The target is a type II toxin-antitoxin system RelE/ParE family toxin from Verrucomicrobiaceae.

Target sequence: MKVYFTDAARFESMEAHRWYLERSEKAAEGFLTCLEQATEWIAKHPATGRPLSERTRRHLMKVFPYLVIYRILQDAIWIIGVVHEKRDPHHWRHLL

Starting nanobody, numbered sequentially along the chain: QVQLQESGGGLVQAGGSLRLSCAASGNISGIEVYGWYRQAPGKEREFVAGIAGSYTRYADSVKGRFTISRDNAKNTVYLQMNSLKPEDTAVYYCAAYSFRLFRDYWGQGTQVTVSS

Modelled complex:
């Protein structure tokens, strides 16, 4: 399936990436790699993300404590958010 | 390479307005997000406003007073600053970001000073 990012999700992805860039270039590179892997997984397995609402699902990124928020619209995936999971410690424990 | 040049800073009295400009040049076709950041003396650089396509975001401290916009034909990003307060005094930096190149770019900054 084709994957698209909303402008808001692109902005959120930039903010997350810049946060890691300011601390570790290796972590920043890792974040982008993991984000790519998450989008590829969602494109292949769109129904596996946990529902947040009627039309919205979440996918927890591996390694990094970020949720990829998406919708399935016709034959396309729309990434609508890339947000930190800060308030759920069970999901971020496997960070690095 | 991408070059960012800020302009429009200066001295203004509280309640006044300034418009900052950020001209982008070089290999800018891959730039997806622009933003404004500021740094007051002795403080960390903080986010002010960002723009990606039609999406905009603002720091809480500037909402309703500042507006970010972009002129694609001129490759220029603007920050309209109204109702300025002494707390807005800082060096203002333009930043650009490319997912394709996995990096950000920063201008040299422009000083904004708001007097009582």
């Amino acid at each position: 399936m084709k994957v698209y990012f909303t402008d808001a999700a692109r902005f959120e992805s930039m903010e997350a990436h810049r946060w890691y860039l300011e601390r570790s270039e290796k972590a920043a590179e890792g974040f982008l790699t993991c984000l790519e892997q998450a989008t590829e997984w969602i494109a292949k397995h769109p129904a596996t993300g946990r529902p947040l609402s009627e039309r919205t699902r979440r996918h927890l990124m591996k390694v990094f404590p970020y949720l990829v928020i998406y919708r399935i619209l016709q034959d396309a995936i729309w990434i609508i958010g890339v947000v930190h999971e800060k308030r759920d410690p069970h999901h971020w424990r496997h960070l690095l | 390479q991408v070059q960012l040049q800020e302009s429009g800073g200066g001295l203004v009295q509280a309640g006044g307005s300034l418009r900052l400009s950020c001209a982008a040049s070089g290999n800018i076709s891959g730039i997806e997000v622009y933003g404004w950041y500021r740094q007051a003396p002795g403080k960390e650089r903080e986010f002010v406003a960002g723009i990606a396509g039609s999406y905009t975001r603002y720091a809480d401290s500037v909402k309703g007073r500042f507006t970010i916009s972009r002129d694609n034909a001129k490759n220029t990003v603007y920050l309209q600053m109204n109702s300025l307060k002494p707390e807005d005094t800082a060096v203002y930096y333009c930043a650009a970001y490319s997912f394709r190149l996995f990096r950000d770019y920063w201008g040299q900054g422009t000083q904004v000073t708001v007097s009582s």

All structures here are computed, so every effect on binding is a prediction rather than a measurement.

## Variant 1

The binder's Tyr55, in CDR2, lies against target Asp7, Ala8 and Phe11, while Arg103 in CDR3 has no steady contact. Does Y55N + R103W compromise predicted binding?

Yes, it does, and the starting design remains the baseline. The variant has no reliable pose. Losing the tyrosine ring may be responsible, but the two edits cannot be separated.

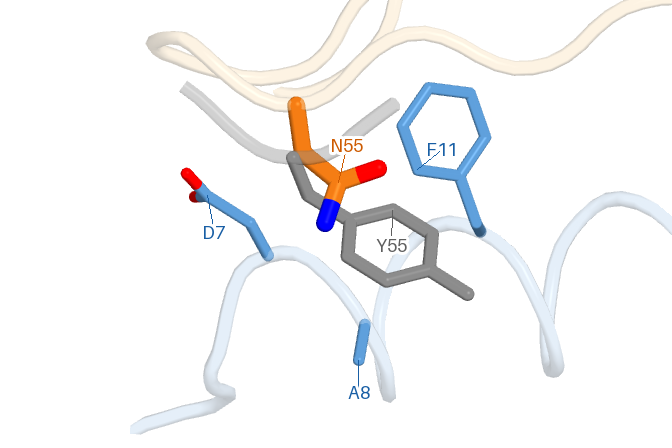
Y55N beside target Asp7, Ala8 and Phe11, with the old side chain gray, the new one orange and target residues blue. In every panel, a dashed line is a polar contact in that particular model; the text goes by what most predictions agree on, which may be fewer bonds.

## Variant 2

Val33 in the binder's CDR1 touches target Phe11 and Met14. Is predicted binding stronger or weaker with V33I?

Stronger, so this becomes the baseline. Ile33 keeps both contacts and adds target Arg10. Its extra carbon probably fills the space along this helix more fully.

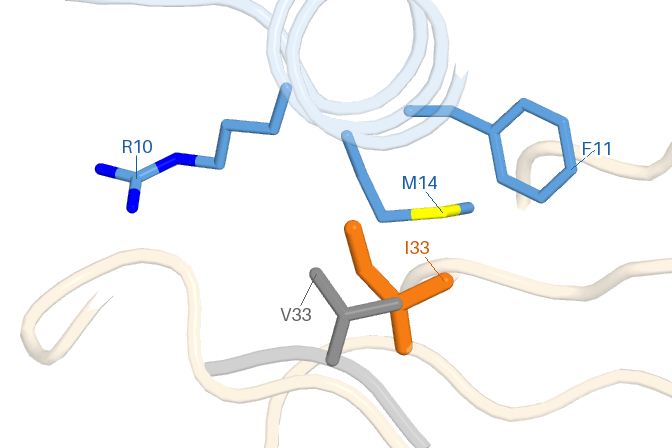
V33I with target Arg10, Phe11 and Met14.

## Variant 3

In the binder's CDR3, Tyr97 rests on target Met14 and hydrogen-bonds to His17, while Asp104 forms a salt bridge with target Arg18. Which way does Y97F + D104T move modeled binding?

Sharply downward, with no dependable pose. The edits remove a hydroxyl and a charge together, so either or both could matter.

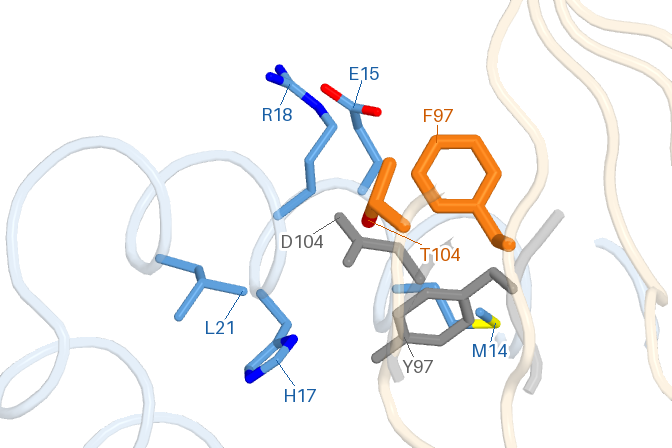
Y97F + D104T near target Met14, His17 and Arg18.

## Variant 4

The binder's Phe99, in CDR3, contacts target Phe5, Arg10 and Ser13, and Asp104 pairs with target Arg18. What's the likely effect of F99Q + D104I?

A predicted loss in binding. The pose shifts, bringing Gln99 to target His17 and Leu32, and Ile104 to Arg18 and Glu22. Binder Ile33 loses target Arg10. The phenylalanine may help hold the original placement, though neither edit is tested alone.

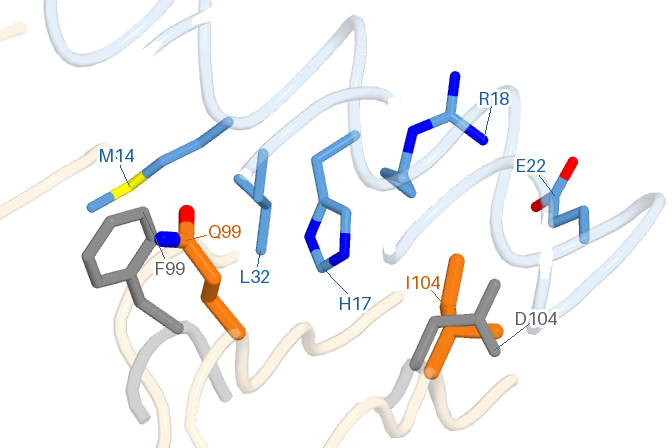
F99Q + D104I near target His17, Arg18, Glu22 and Leu32, with the old binder laid onto the new pose.

## Variant 5

The binder's Tyr97 meets target Met14 and hydrogen-bonds to His17. Is Y97L predicted to compromise binding?

No, predicted binding is about the same, and the baseline stays. Leu97 keeps Met14 but gives up the hydrogen bond, which suggests that bond is dispensable. Elsewhere, salt bridges to target Glu15 and Arg18 disappear, while binder Tyr37 gains a hydrogen bond to Glu15, perhaps partly compensating.

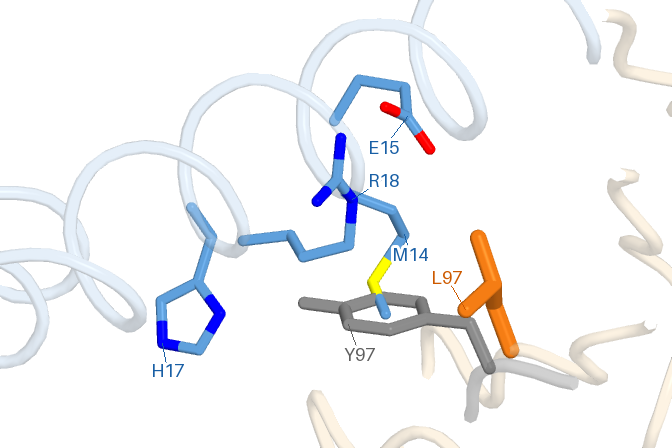
Y97L with target Met14, Glu15, His17 and Arg18.

## Variant 6

In the binder, Tyr97 engages target Met14 and His17, and Phe102 leans on target Leu32. Which word fits the expected binding of Y97I + F102S, stronger or weaker?

Much weaker. No convincing pose emerges. Removing two aromatic rings from CDR3 plausibly strips away too much nonpolar surface.

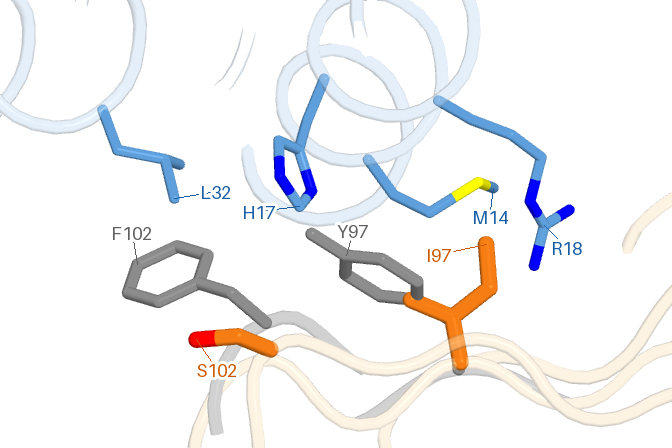
Y97I + F102S laid onto the earlier pose, near target Met14, His17 and Leu32.

## Variant 7

The binder's Tyr55 covers target Asp7, Ala8 and Phe11. Its neighbor Arg57 touches Phe11, forms a salt bridge with Glu15 and sits near the like-charged Arg87, all on the target. In which direction does Y55F + R57S shift predicted binding?

Steeply downward, and the pose is uncertain. Phenylalanine preserves the ring, so suspicion falls on the missing arginine, though the lost hydroxyl could also matter.

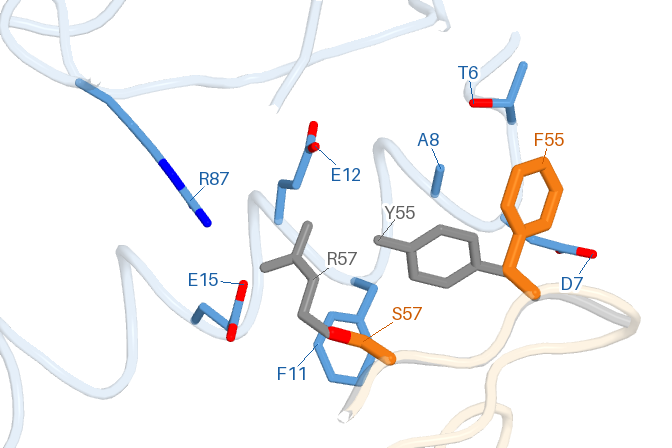
Y55F + R57S laid onto the earlier pose, near target Asp7, Phe11, Glu15 and Arg87.

## Variant 8

The binder's Asp104 lies against target Arg18 and pairs with its charge. What is D104T likely to do?

It is predicted to weaken binding. Thr104 only grazes Arg18, apparently too short to replace the salt bridge with packing. Binder Tyr37 gains a hydrogen bond to target Glu15, while binder Arg57 loses its bridge to that residue.

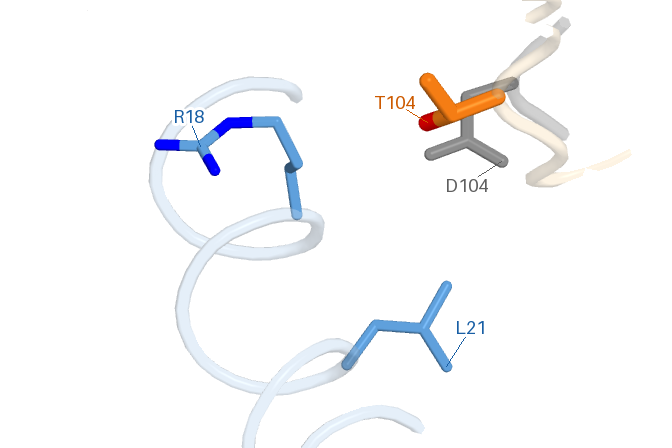
D104T with target Arg18 and Leu21.

## Variant 9

The binder's Tyr97 contacts target Met14 and His17, and Phe99 contacts target Phe5, Arg10 and Ser13. Does Y97D + F99V compromise modeled binding?

Yes, severely, leaving no trustworthy pose. A charge beside Met14 and a smaller side chain at 99 could each undermine CDR3 packing.

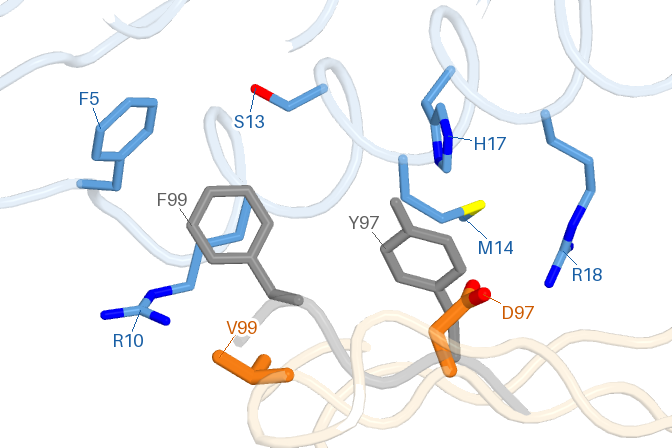
Y97D + F99V laid onto the earlier pose, near target Phe5, Arg10, Met14 and His17.

## Variant 10

Binder Asp104 holds a salt bridge to target Arg18. Is D104L expected to bind more strongly or more weakly?

More strongly, by prediction, and it joins V33I in the baseline. Leu104 nestles against target Arg18 and Leu21. Target Glu15 swaps partners just as with threonine, so the likelier explanation is leucine's nonpolar reach, which seems to outweigh the lost salt bridge.

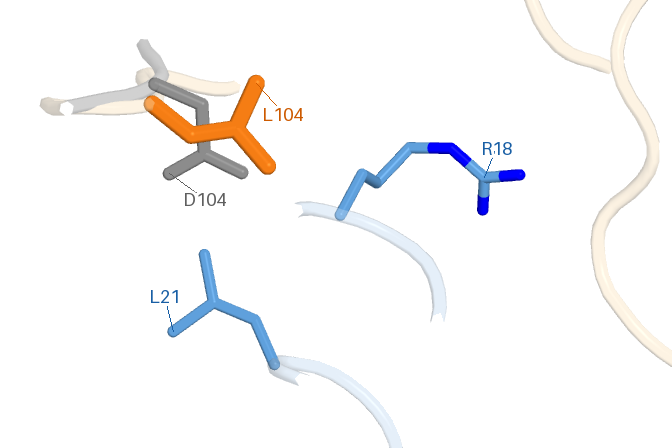
D104L with target Arg18 and Leu21.

## Variant 11

Neither Glu32 in the binder's CDR1 nor Arg100 in its CDR3 touches the target consistently. Which way does predicted binding go with E32D + R100S?

Upward, and both edits enter the baseline. Asp32 forms a salt bridge with target Arg10, while Ser100 makes no lasting contact. The shorter acid may position its charge better, but removing the arginine could contribute too.

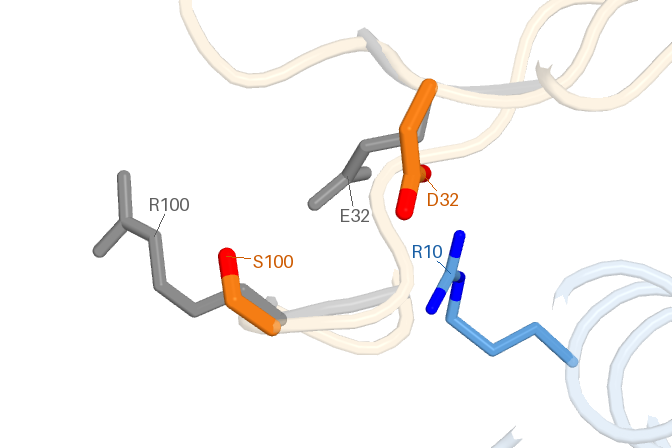
E32D + R100S with target Arg10.

## Variant 12

The binder's Tyr55 sits on target Asp7, Ala8 and Phe11, and Tyr97 engages target Met14 and His17. What's the likely effect of Y55V + Y97W?

A large loss in predicted binding. Val55 retains only Asp7, and Trp97 touches Met14 and His17 without the hydrogen bond. Binder Leu104 also loses target Leu21. Too little bulk at one site and too much at the other may combine.

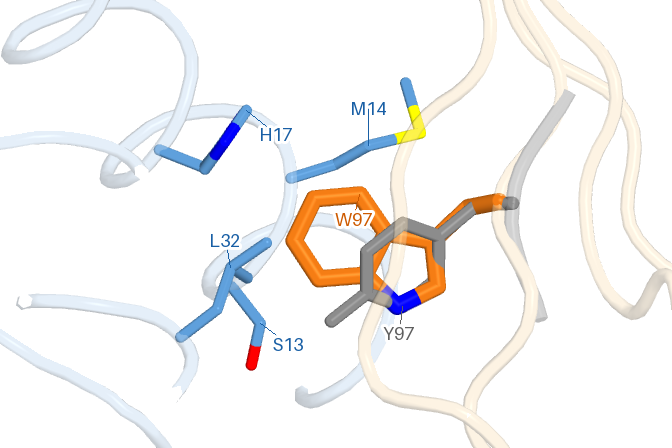
Y97W near target Met14 and His17, with the old binder laid onto the new pose.

## Variant 13

Binder Tyr97 touches target Met14 and hydrogen-bonds to His17. Does Y97I alone compromise expected binding?

Yes, greatly. Ile97 touches only His17, the pose shifts, and binder Ile33 loses target Arg10 and Phe11. Since leucine was tolerated on an earlier baseline, isoleucine's branching close to the backbone may be the problem.

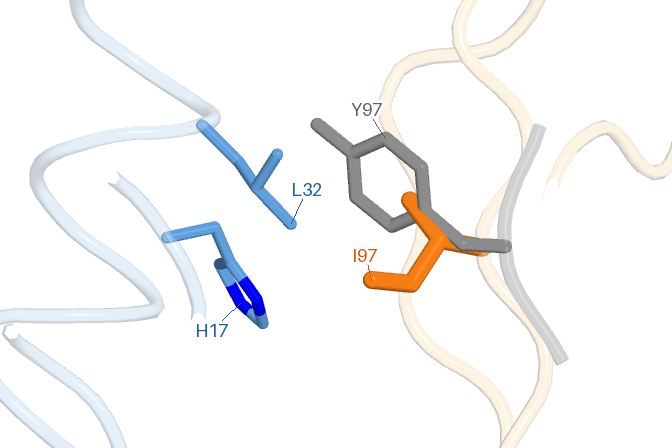
Y97I near target His17 and Leu32, with the old binder laid onto the new pose.

## Variant 14

The binder's Ile33 contacts target Arg10, Phe11 and Met14, while Tyr97 meets target Met14 and His17. Is the modeled binding of I33V + Y97W stronger or weaker?

Far weaker. Yet Val33 keeps the same partners, and Trp97 touches target Ser13, Met14 and His17, hydrogen bond included. The contacts do not explain the drop.

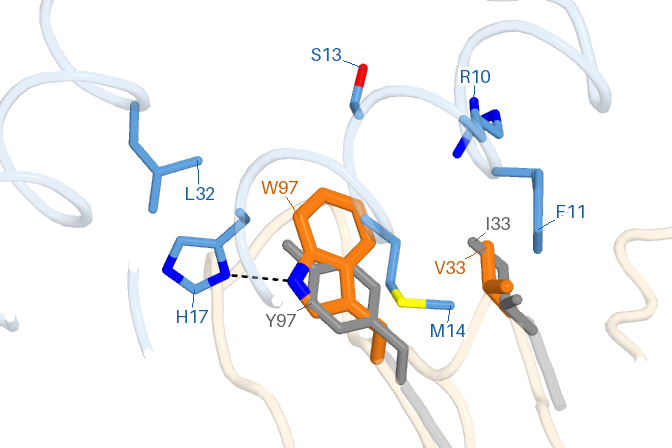
I33V + Y97W with target Arg10, Phe11, Ser13, Met14 and His17.

## Variant 15

The binder's Asp32 pairs with target Arg10. In which direction does D32R change predicted binding?

Downward. Arg32 finds a salt bridge with target Asp7 but puts a positive charge near Arg10. That repulsion, along with the lost pairing, probably outweighs the new bridge.

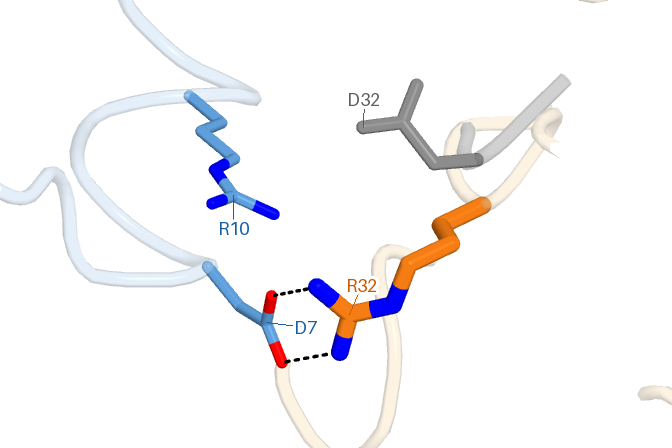
D32R with target Asp7 and Arg10.

## Variant 16

Gly50 in the binder's CDR2 just brushes target Phe11, and Tyr97 engages target Met14 and His17. What is G50V + Y97I likely to do?

It is expected to cost a great deal of binding. In a shifted pose, Val50 reaches Met14, Ile97 only skims target His17 and Leu32, and binder Ile33 loses Phe11. Y97I alone also fares very poorly, so the valine evidently offers no rescue.

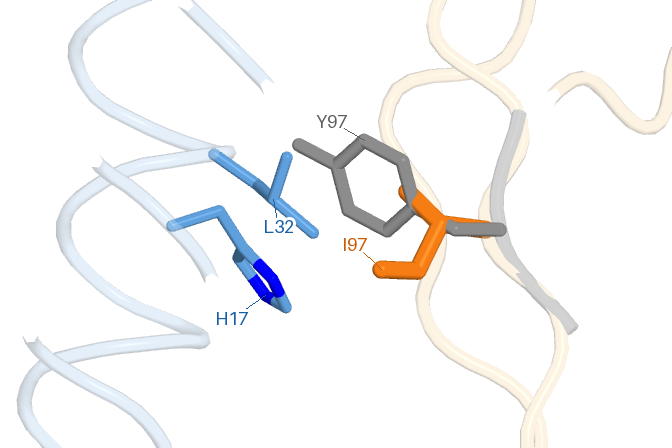
Y97I near target His17 and Leu32, with the old binder superimposed on the new pose.

## Variant 17

Binder Tyr55 rests against target Asp7, Ala8 and Phe11. Is Y55R expected to compromise binding?

Yes, heavily, and no pose is reliable. Although Asp7 offers an opposite charge, a flexible arginine probably cannot replace the flat ring over Ala8 and Phe11.

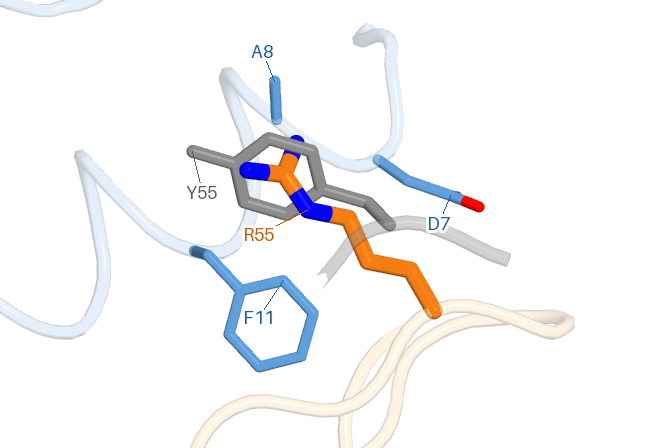
Y55R with target Asp7, Ala8 and Phe11.

## Variant 18

The binder's Ser54, in CDR2, lightly touches target Asp7, while Phe99 lies on target Phe5 and Arg10. Does S54D + F99V make predicted binding stronger or weaker?

Much weaker. Neither new residue holds a steady contact, and the binder loses both Asp32's bridge to Arg10 and Leu104's contact with target Leu21. Valine may be too short, and Asp54 may be repelled by Asp7.

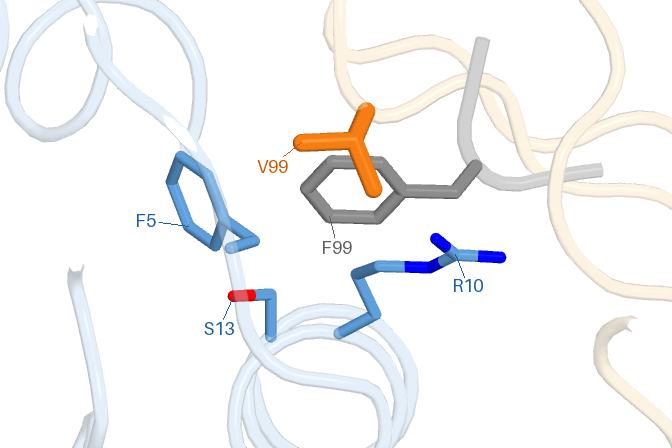
F99V with target Phe5, Arg10 and Ser13.

## Variant 19

The binder's Ile33 touches target Arg10, Phe11 and Met14, while Ser100 has no regular partner. Which way does I33V + S100R move expected binding?

Downward, so the baseline stands. Val33 has the same partners and Arg100 gains none, so the contacts show no clear cause. The result agrees with the earlier preference for isoleucine but leaves position 100's role unresolved.

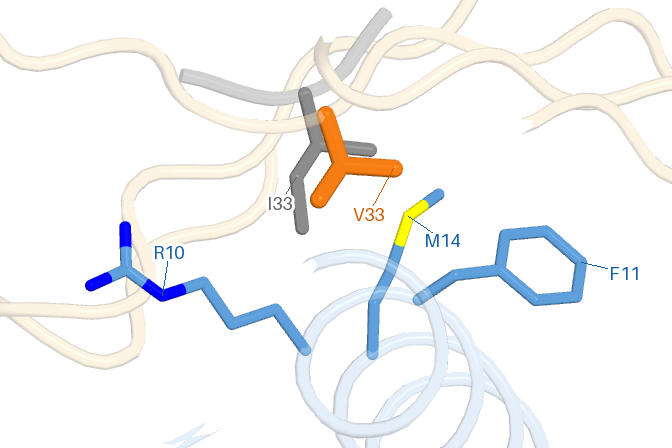
I33V with target Arg10, Phe11 and Met14.

## What this target wants

The best design carries E32D + V33I + R100S + D104L. It has a confidently modeled interface and is predicted to bind far better than the start.

Final sequence: QVQLQESGGGLVQAGGSLRLSCAASGNISGIDIYGWYRQAPGKEREFVAGIAGSYTRYADSVKGRFTISRDNAKNTVYLQMNSLKPEDTAVYYCAAYSFSLFRLYWGQGTQVTVSS

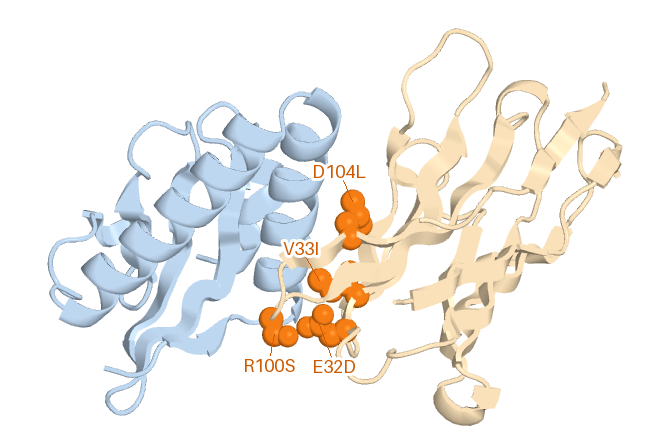
The final complex, with the target pale blue, the binder pale orange and side chains that differ from the start as orange spheres.

The predictions favor close nonpolar packing along the target helix that carries Phe11, Met14 and Arg18. On the binder, that means isoleucine at 33 against target Arg10, Phe11 and Met14, and leucine at 104 reaching target Arg18 and Leu21. They also favor keeping binder Tyr55 over target Asp7, Ala8 and Phe11, and Tyr97 beside target Met14 and His17, where leucine is the only replacement seen to hold its own.

Around this core, the models prefer aspartate at binder position 32, facing target Arg10. Binder Arg57, Phe99 and Phe102 appear worth keeping, though they were changed only alongside other edits, and Ser100 has no demonstrated role of its own. The unedited framework also makes contacts, with Tyr37 hydrogen-bonding to target Glu15 and Phe47 resting on target Phe11.

The predictions disfavor arginine at binder positions 32 and 55, isoleucine at 97 and threonine at 104. Tryptophan at 97 fares poorly in both pairings tried. Here, a side chain's fit appears to matter more than simply adding a contact or a salt bridge.